Designing a helical binder for an Aquimarina regulatory domain

How can a small protein cover exposed greasy side chains while satisfying the charges and backbone groups among them? That is the problem posed by this site on a carboxypeptidase-like regulatory domain-containing protein from Aquimarina. All structures and binding effects here are computed, not measured, and may be mistaken.

Target sequence: MKYLLITIALCITSFLHAQNPGIIEGKLLDQSNNNEPITFANVAIKGTDITSITDFRGNYVFKDLEPGTYTLQYSFLGYHTKEIEIEVTGDKKEVDAYLEVSEAINFEAIQLAALAESNN

Starting binder: SPSLSELLGVKLAIKLIMSMLDFLEEVVDAIAESKDDSEEEKKEKFRPVRLDLKRFRKLLKRLSKQYDDPEIKKMVKKALKKIEKIKKKIDAN

Modelled complex:
């Protein structure tokens, strides 16, 4: 009886601490055009199917992230894909990214755009 | 000269641009028909759409210049006409 109550208390305490999920948010900006926002661009967590699409102000957000290291892939057709690695420790991280126009078609950006369209 | 796989990749990219233009046209229609937005709020919402149209227009013109493929030129011409249609809708508001 006594040890069962202690075990239950430890589980409840651990469960309460796990209620601080990580958040990554930021802007996607056009380095080739005076850092204007890039809207409706794809932001993906590499190695997962988790994606976000930038809004009218170029903002994106990922919520409910477990602590860990994530690689974010930022893509827009006609631009070089950018990758940024970020460590999430149960807090909010603000990560802005800057894309440059690509003179050549990037097949990775095409594949990422196709995946984003199919998930919408 | 470009490979077959490169040409197919370019054609896929133009199809994706067309899909995004269809989405942007729906966004423009929704902004134009909004009863809750002031004239200034509509203008602010149109600005990022104009930027995307400009970016796609530049990319499409570059693809048409870079690739001497008749189907690519036809697809680019169609996409550029769609862009001008959407731009005219924005300008009418």
């Amino acid at each position: 009886m006594k040890y069962l109550l202690i075990t239950i208390a430890l589980c409840i305490t651990s469960f309460l601490h796990a209620q601080n999920p990580g958040i990554i948010e930021g802007k996607l900006l056009d380095q080739s055009n005076n850092n204007e926002p890039i809207t409706f661009a794809n932001v993906a967590i590499k190695g997962t199917d988790i994606t976000s699409i930038t809004d009218f102000r170029g903002n994106y957000v990922f919520k409910d992230l477990e602590p860990g290291t994530y690689t974010l892939q930022y893509s827009f057709l006609g631009y070089h894909t950018k990758e940024i690695e970020i460590e999430v420790t149960g807090d909010k991280k603000e990560v802005d990214a800057y894309l440059e126009v690509s003179e050549a078609i990037n097949f990775e950006a095409i594949q990422l755009a196709a995946l984003a369209e199919s998930n919408n | 000269s470009p490979s077959l796989s490169e040409l197919l990749g370019v054609k896929l990219a133009i199809k994706l641009i067309m899909s995004m233009l269809d989405f942007l046209e729906e966004v423009v229609d929704a902004i134009a028909e909004s009863k809750d937005d002031s004239e200034e709020e509509k203008k602010e919402k149109f600005r990022p759409v104009r930027l995307d149209l400009k970016r796609f227009r530049k990319l499409l013109k570059r693809l048409s210049k870079q690739y001497d493929d008749p189907e690519i030129k036809k697809m680019v011409k169609k996409a550029l006409k769609k862009i001008e249609k959407i731009k005219k809708k924005i300008d009418a508001n």

The 93-residue binder meets the target mainly through two helices. Each variant mutates the baseline, the best binder so far, and is compared with it.

What happens with F23L and D52S together? Binder F23, in the first helix, rests on target F40, and D52, in the second, hydrogen-bonds to target T39.

Result: Predicted binding is reduced. Both contacts survive, but binder I31 leaves target F56. The smaller side chains may fill the interface less well.

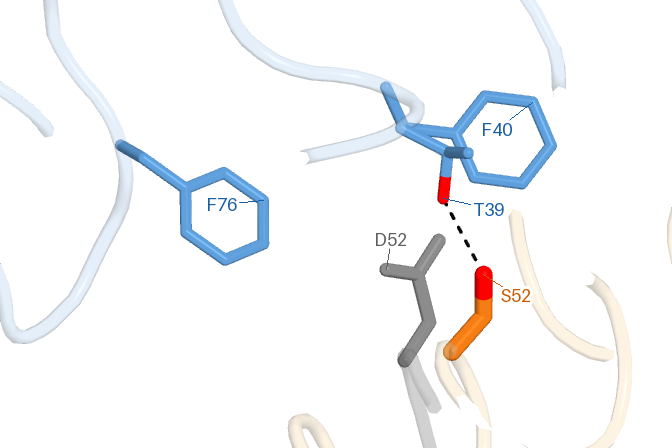
D52S beside target T39, F40 and F76, with the old side chain gray, the new one orange and target residues blue. Only one of the repeated predictions is pictured each time, with dashes for its possible hydrogen bonds; a bond that most other predictions lack is treated as absent in the text.

How does D52T fare, replacing the aspartate bonded to target T39?

Result: Predicted binding is greatly improved, and D52T enters the baseline. Threonine keeps the hydrogen bond and also packs against target F40. It probably suits these aromatic surroundings because it is uncharged and carries a methyl group that serine lacks.

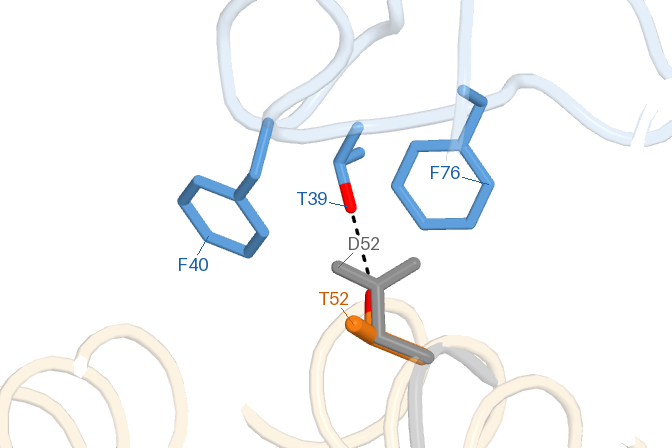
D52T with target T39, F40 and F76.

What about F23I with F56V? These binder phenylalanines lie against target F40 and F76, respectively.

Result: The pair is predicted to be strongly deleterious. No reliable bound arrangement emerges, so it is only an inference that the lost rings leave gaps.

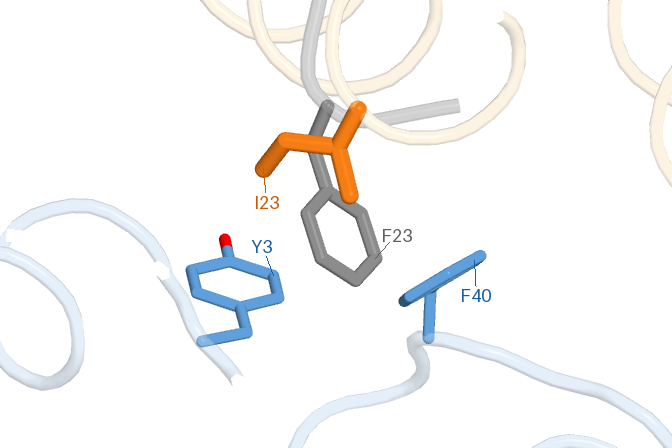
F23I with target Y3 and F40.

What follows from R55K and Q66K? Binder R55, in the second helix, touches target D30, I38, F76 and Y79, forming a salt bridge to D30 and hydrogen bonds to Y79 and the P37 backbone. Binder Q66 bonds to the backbone of target E103.

Result: Predicted binding is sharply reduced. K55 pairs with target D30 and E36 but drops the hydrogen bonds, while K66 only grazes the target. Either loss could be responsible.

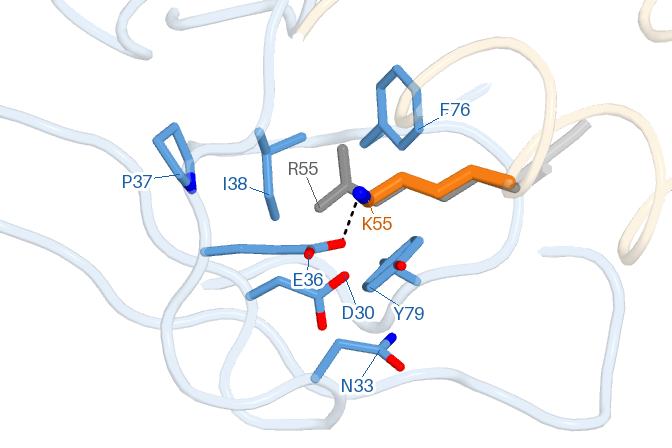
R55K amid target D30, N33, E36, P37, I38, F76 and Y79.

What does M20Q do, where the first helix lays a methionine on target F40?

Result: The mutation is predicted to be deleterious. Glutamine hardly reaches the ring, and its polar amide is probably a poorer partner for it.

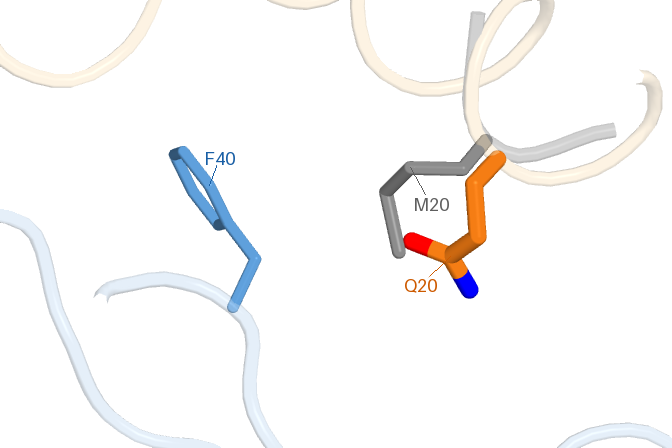
M20Q beside target F40.

And L16F with R62N? Binder L16 sits against A113 and A114 on the target's helix, and binder R62 bonds to the backbone of target S102.

Result: Predicted binding is greatly reduced, and the complex cannot be modelled with confidence. Phenylalanine may crowd the helix, or asparagine may fall short of the backbone.

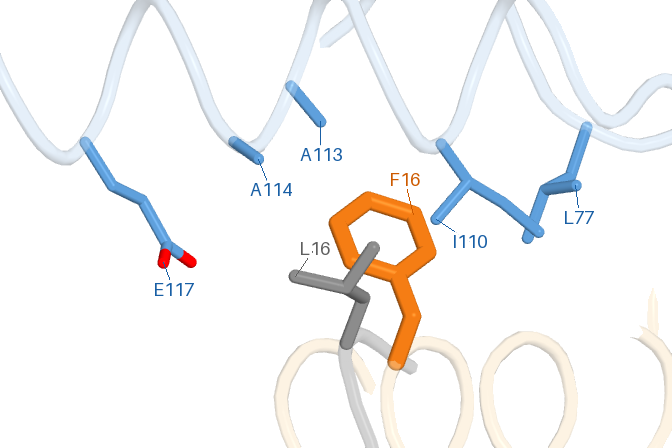
L16F with target L77, I110, A113, A114 and E117.

How do I17E and R47P compare with the baseline? Binder I17 brushes target L77, and binder R47 forms a salt bridge with target E36.

Result: Together they are predicted to be deleterious. E17 stays marginal, the bridge disappears, and binder P48 leaves target T39. A second consecutive proline may also distort the helix.

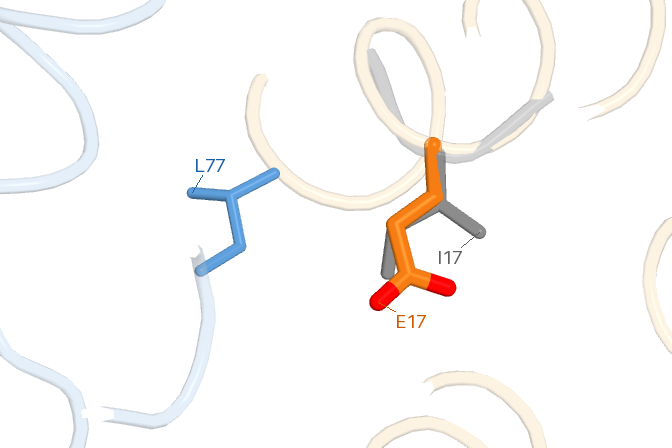
I17E near target L77.

What comes of G9A and I17V? In the first helix, G9 scarcely meets target F107 and I110, and I17 skims target L77.

Result: Predicted binding is improved, and both mutations are kept. A9 packs on target F107, while V17 remains peripheral. Target I105 trades binder L63 and Y67 for E6. Alanine's added methyl and helix preference are plausible causes, though neither mutation is tested alone.

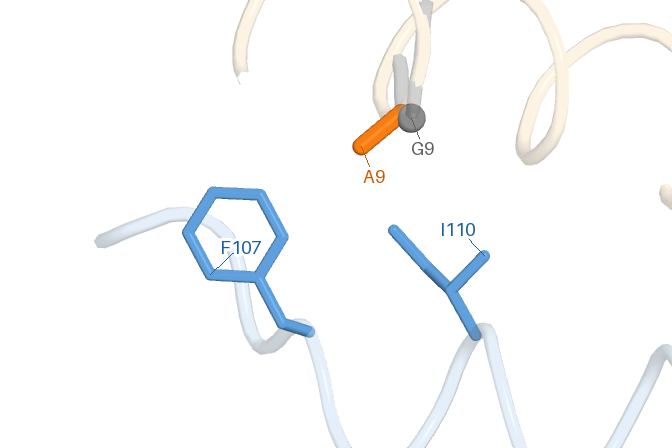
G9A with target F107 and I110.

What if R55H accompanies L59E? Binder R55 holds its network around target D30, and L59 covers target L77 and G78.

Result: This variant is predicted to be highly deleterious, with no dependable placement on the target. Histidine probably lacks the reach, and glutamate would bring charge onto a nonpolar patch.

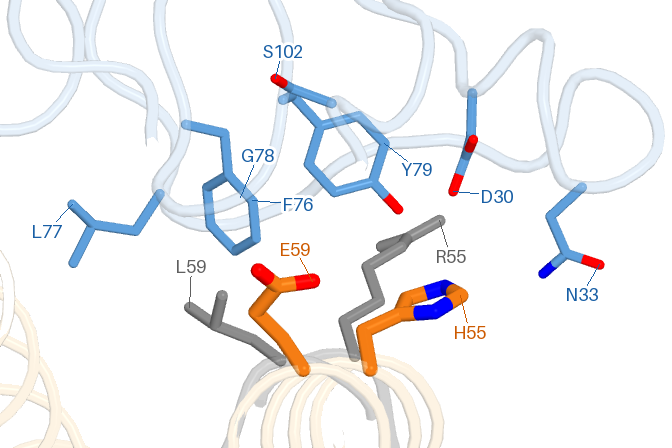
R55H and L59E laid onto the earlier design's pose, with target D30, N33, F76, L77, G78, Y79 and S102.

How about L12Y and M20I? Binder L12 contacts target I110, and M20 contacts target F40.

Result: Predicted binding is much reduced. I20 still meets target F40, but Y12 turns to target A114 and hydrogen-bonds to E117. Binder E6, V10 and L16 lose contacts, suggesting that the first helix shifts.

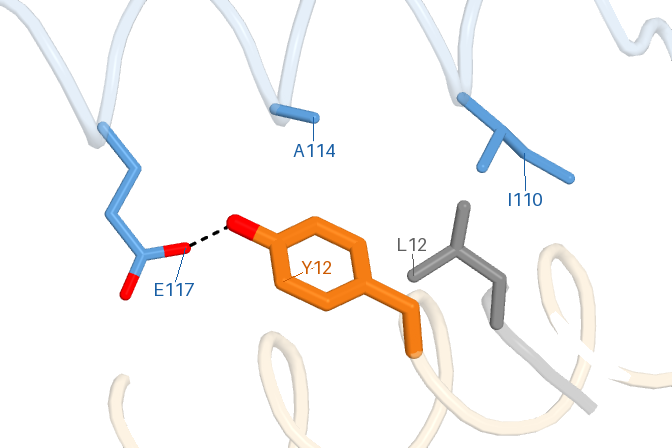
L12Y with target I110, A114 and E117.

What is the effect of L51I with R62K? Binder L51 leans on target E36. Binder R62 bonds to the target S102 backbone and here also forms a salt bridge with E103.

Result: The combination is predicted to be strongly deleterious. I51 nearly loses target E36, and K62 keeps only the backbone bond. Side-chain shape and reach may matter even in conservative swaps.

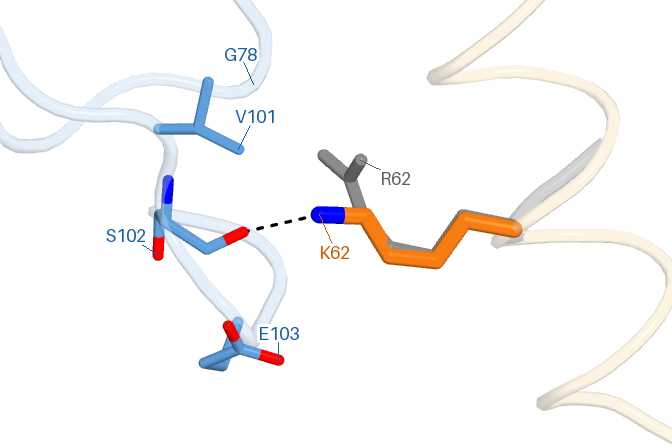
R62K with target G78, V101, S102 and E103.

Where do E6V and V17F lead? Binder E6 lies on target I105 and F107, while V17 is at the fringe of target L77.

Result: Predicted binding is greatly reduced. F17 now packs on target L77, but V6 has no lasting contact, and binder V10, L12 and A13 lose theirs. The bulky ring may push the first helix away.

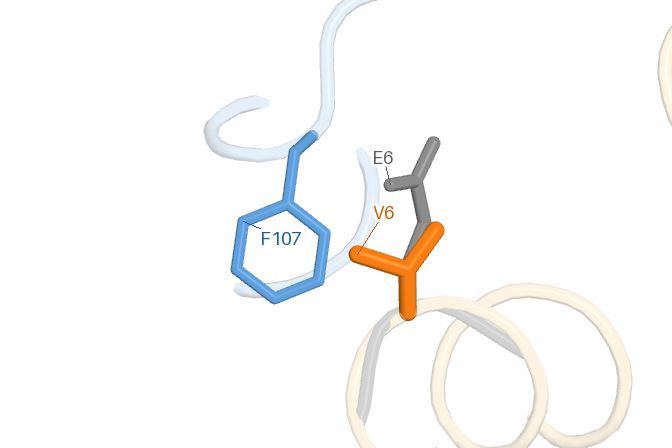
E6V near target F107, with the old binder laid onto the new pose.

What about L12I and F23I, whose original residues touch target I110 and F40, respectively?

Result: Predicted binding is reduced. I12 retains its partner, whereas I23 no longer holds the target. The missing aromatic contact is a likely contributor.

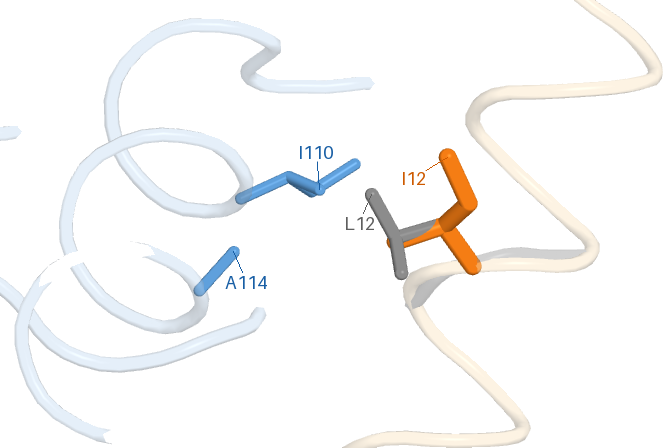
L12I with target I110 and A114.

What does R55K do alone, at the arginine linking target D30, P37, I38, F76 and Y79?

Result: It is predicted to be severely deleterious. Lysine bridges to target D30 and E36 but gives up I38 and the hydrogen bonds to P37 and Y79. Positive charge is apparently not enough: arginine's flat guanidinium can donate hydrogen bonds in several directions while packing against neighbors.

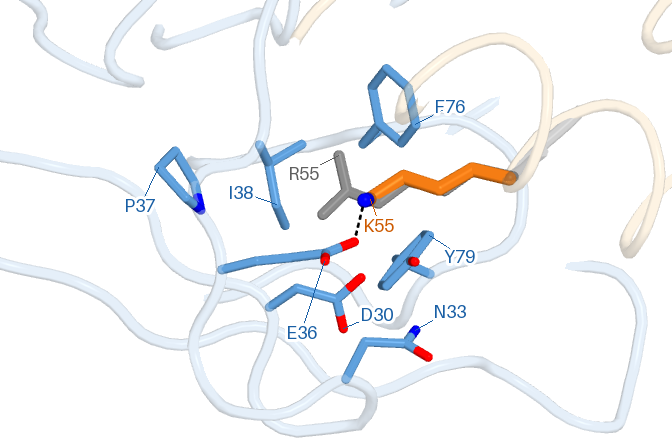
R55K surrounded by target D30, N33, E36, P37, I38, F76 and Y79.

What happens when M20Q is paired with P48G? Binder M20 packs on target F40, and P48, in the second helix, on target T39 and F56.

Result: The pair is predicted to be beneficial, and both join the baseline. Q20 again makes little contact, but the G48 backbone hydrogen-bonds to target T39. Binder E44, V49 and L51 gain contacts with target R57, F56 and P37, respectively. Removing proline frees a backbone NH and may let the helix settle closer. Given the earlier M20Q result, glycine is the likelier cause, though it is never tested alone.

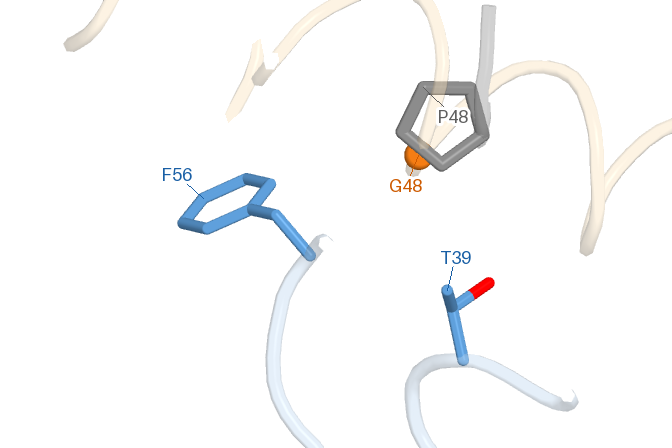
P48G with target T39 and F56.

How do L16H and G48L fare? Binder L16 packs on target A113, A114 and E117, and G48 bonds to target T39.

Result: Predicted binding is reduced. H16 hydrogen-bonds to target E117 but leaves A114. L48 touches target P37 and F56 but loses the T39 bond, perhaps because its bulk holds the backbone away.

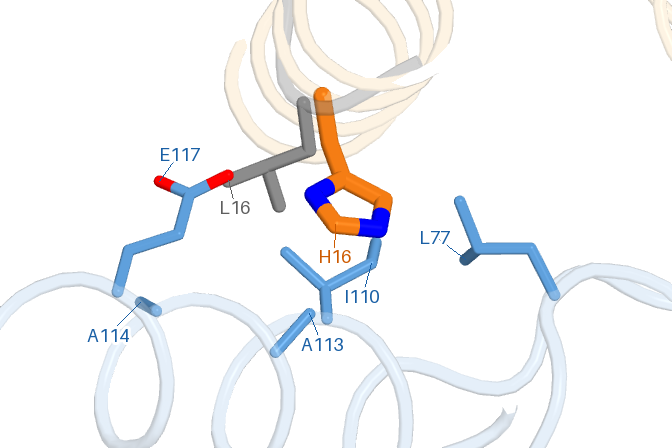
L16H with target L77, I110, A113, A114 and E117.

What does E44R do to a binder glutamate that forms a salt bridge with target R57?

Result: Predicted binding is essentially unchanged, and the baseline stays. R44 still packs on target R57 despite their like charges. Water may screen this pair, leaving the bridge worth little.

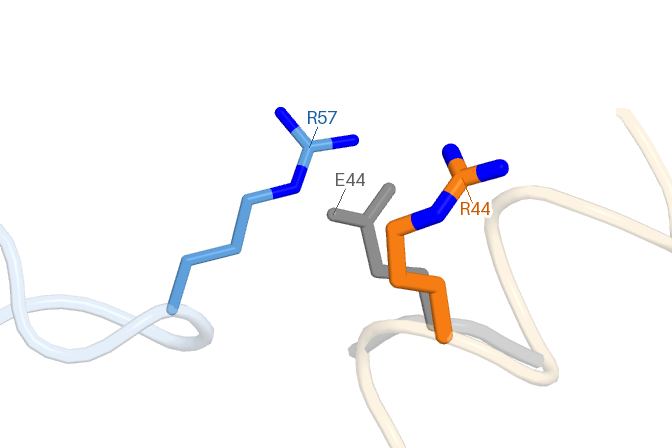
E44R beside target R57.

And L24R with L51G? These binder leucines rest on target F40 and P37, respectively.

Result: They are predicted to be very deleterious. R24 still touches target F40 and bonds to the T39 backbone, but G51 loses contact, as do binder G48 and V49. Charge near the ring or a loosened second helix could explain this.

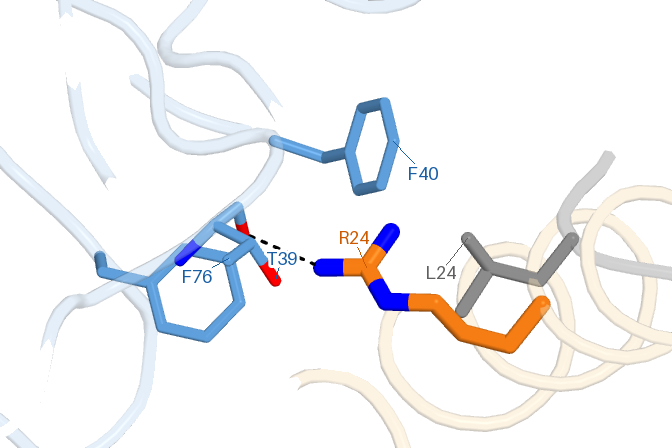
L24R with target T39, F40 and F76.

What follows from E6R and R55E? Binder E6 touches target F107, and R55 now bridges to both target D30 and E36.

Result: Predicted binding is greatly reduced. R6 makes no stable contact. E55 keeps target F76 and Y79 but sits near D30, probably replacing attraction with repulsion.

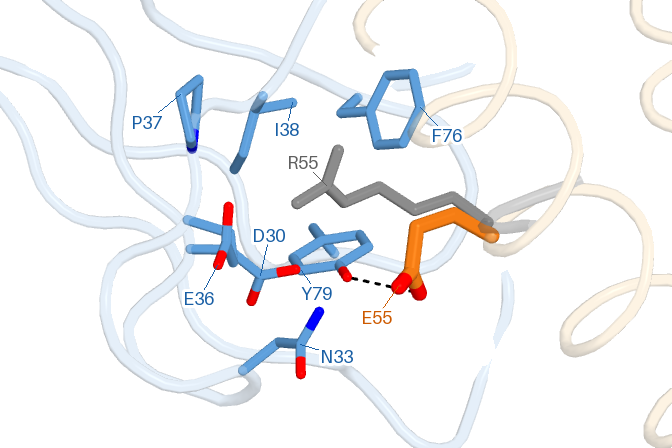
R55E amid target D30, N33, E36, P37, I38, F76 and Y79.

The best design carries G9A, I17V, M20Q, P48G and D52T. Its predicted binding is greatly improved over the start, and its interface is modelled with confidence.

Final binder: SPSLSELLAVKLAIKLVMSQLDFLEEVVDAIAESKDDSEEEKKEKFRGVRLTLKRFRKLLKRLSKQYDDPEIKKMVKKALKKIEKIKKKIDAN

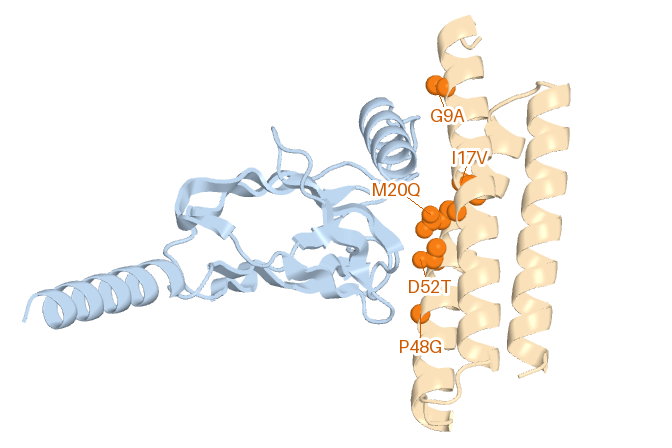
The final complex, with the target pale blue, the binder pale orange and side chains that differ from the start as orange spheres.

What, then, does this target want? The predictions most clearly favor arginine at binder position 55, bonding to target D30, Y79 and the P37 backbone, and threonine at 52, offering a hydroxyl to target T39 and a methyl to the nearby rings. With less certainty, they favor glycine at 48 and arginine at 62 for bonding to the target's loops.

Evidence mostly from paired mutations supports nonpolar cover elsewhere: binder F23 and L24 on target F40, binder F56 on target F76, and binder L51 and L59 on target P37 and L77. Along the target's helix, the favored binder residues are A9, L12 and L16.

The predictions argue against lysine at 55, bulky rings at 12, 16 or 17, and new charges on nonpolar patches. They give little reason to pursue the salt bridge at 44, or to accept an extra hydrogen bond at the cost of existing packing.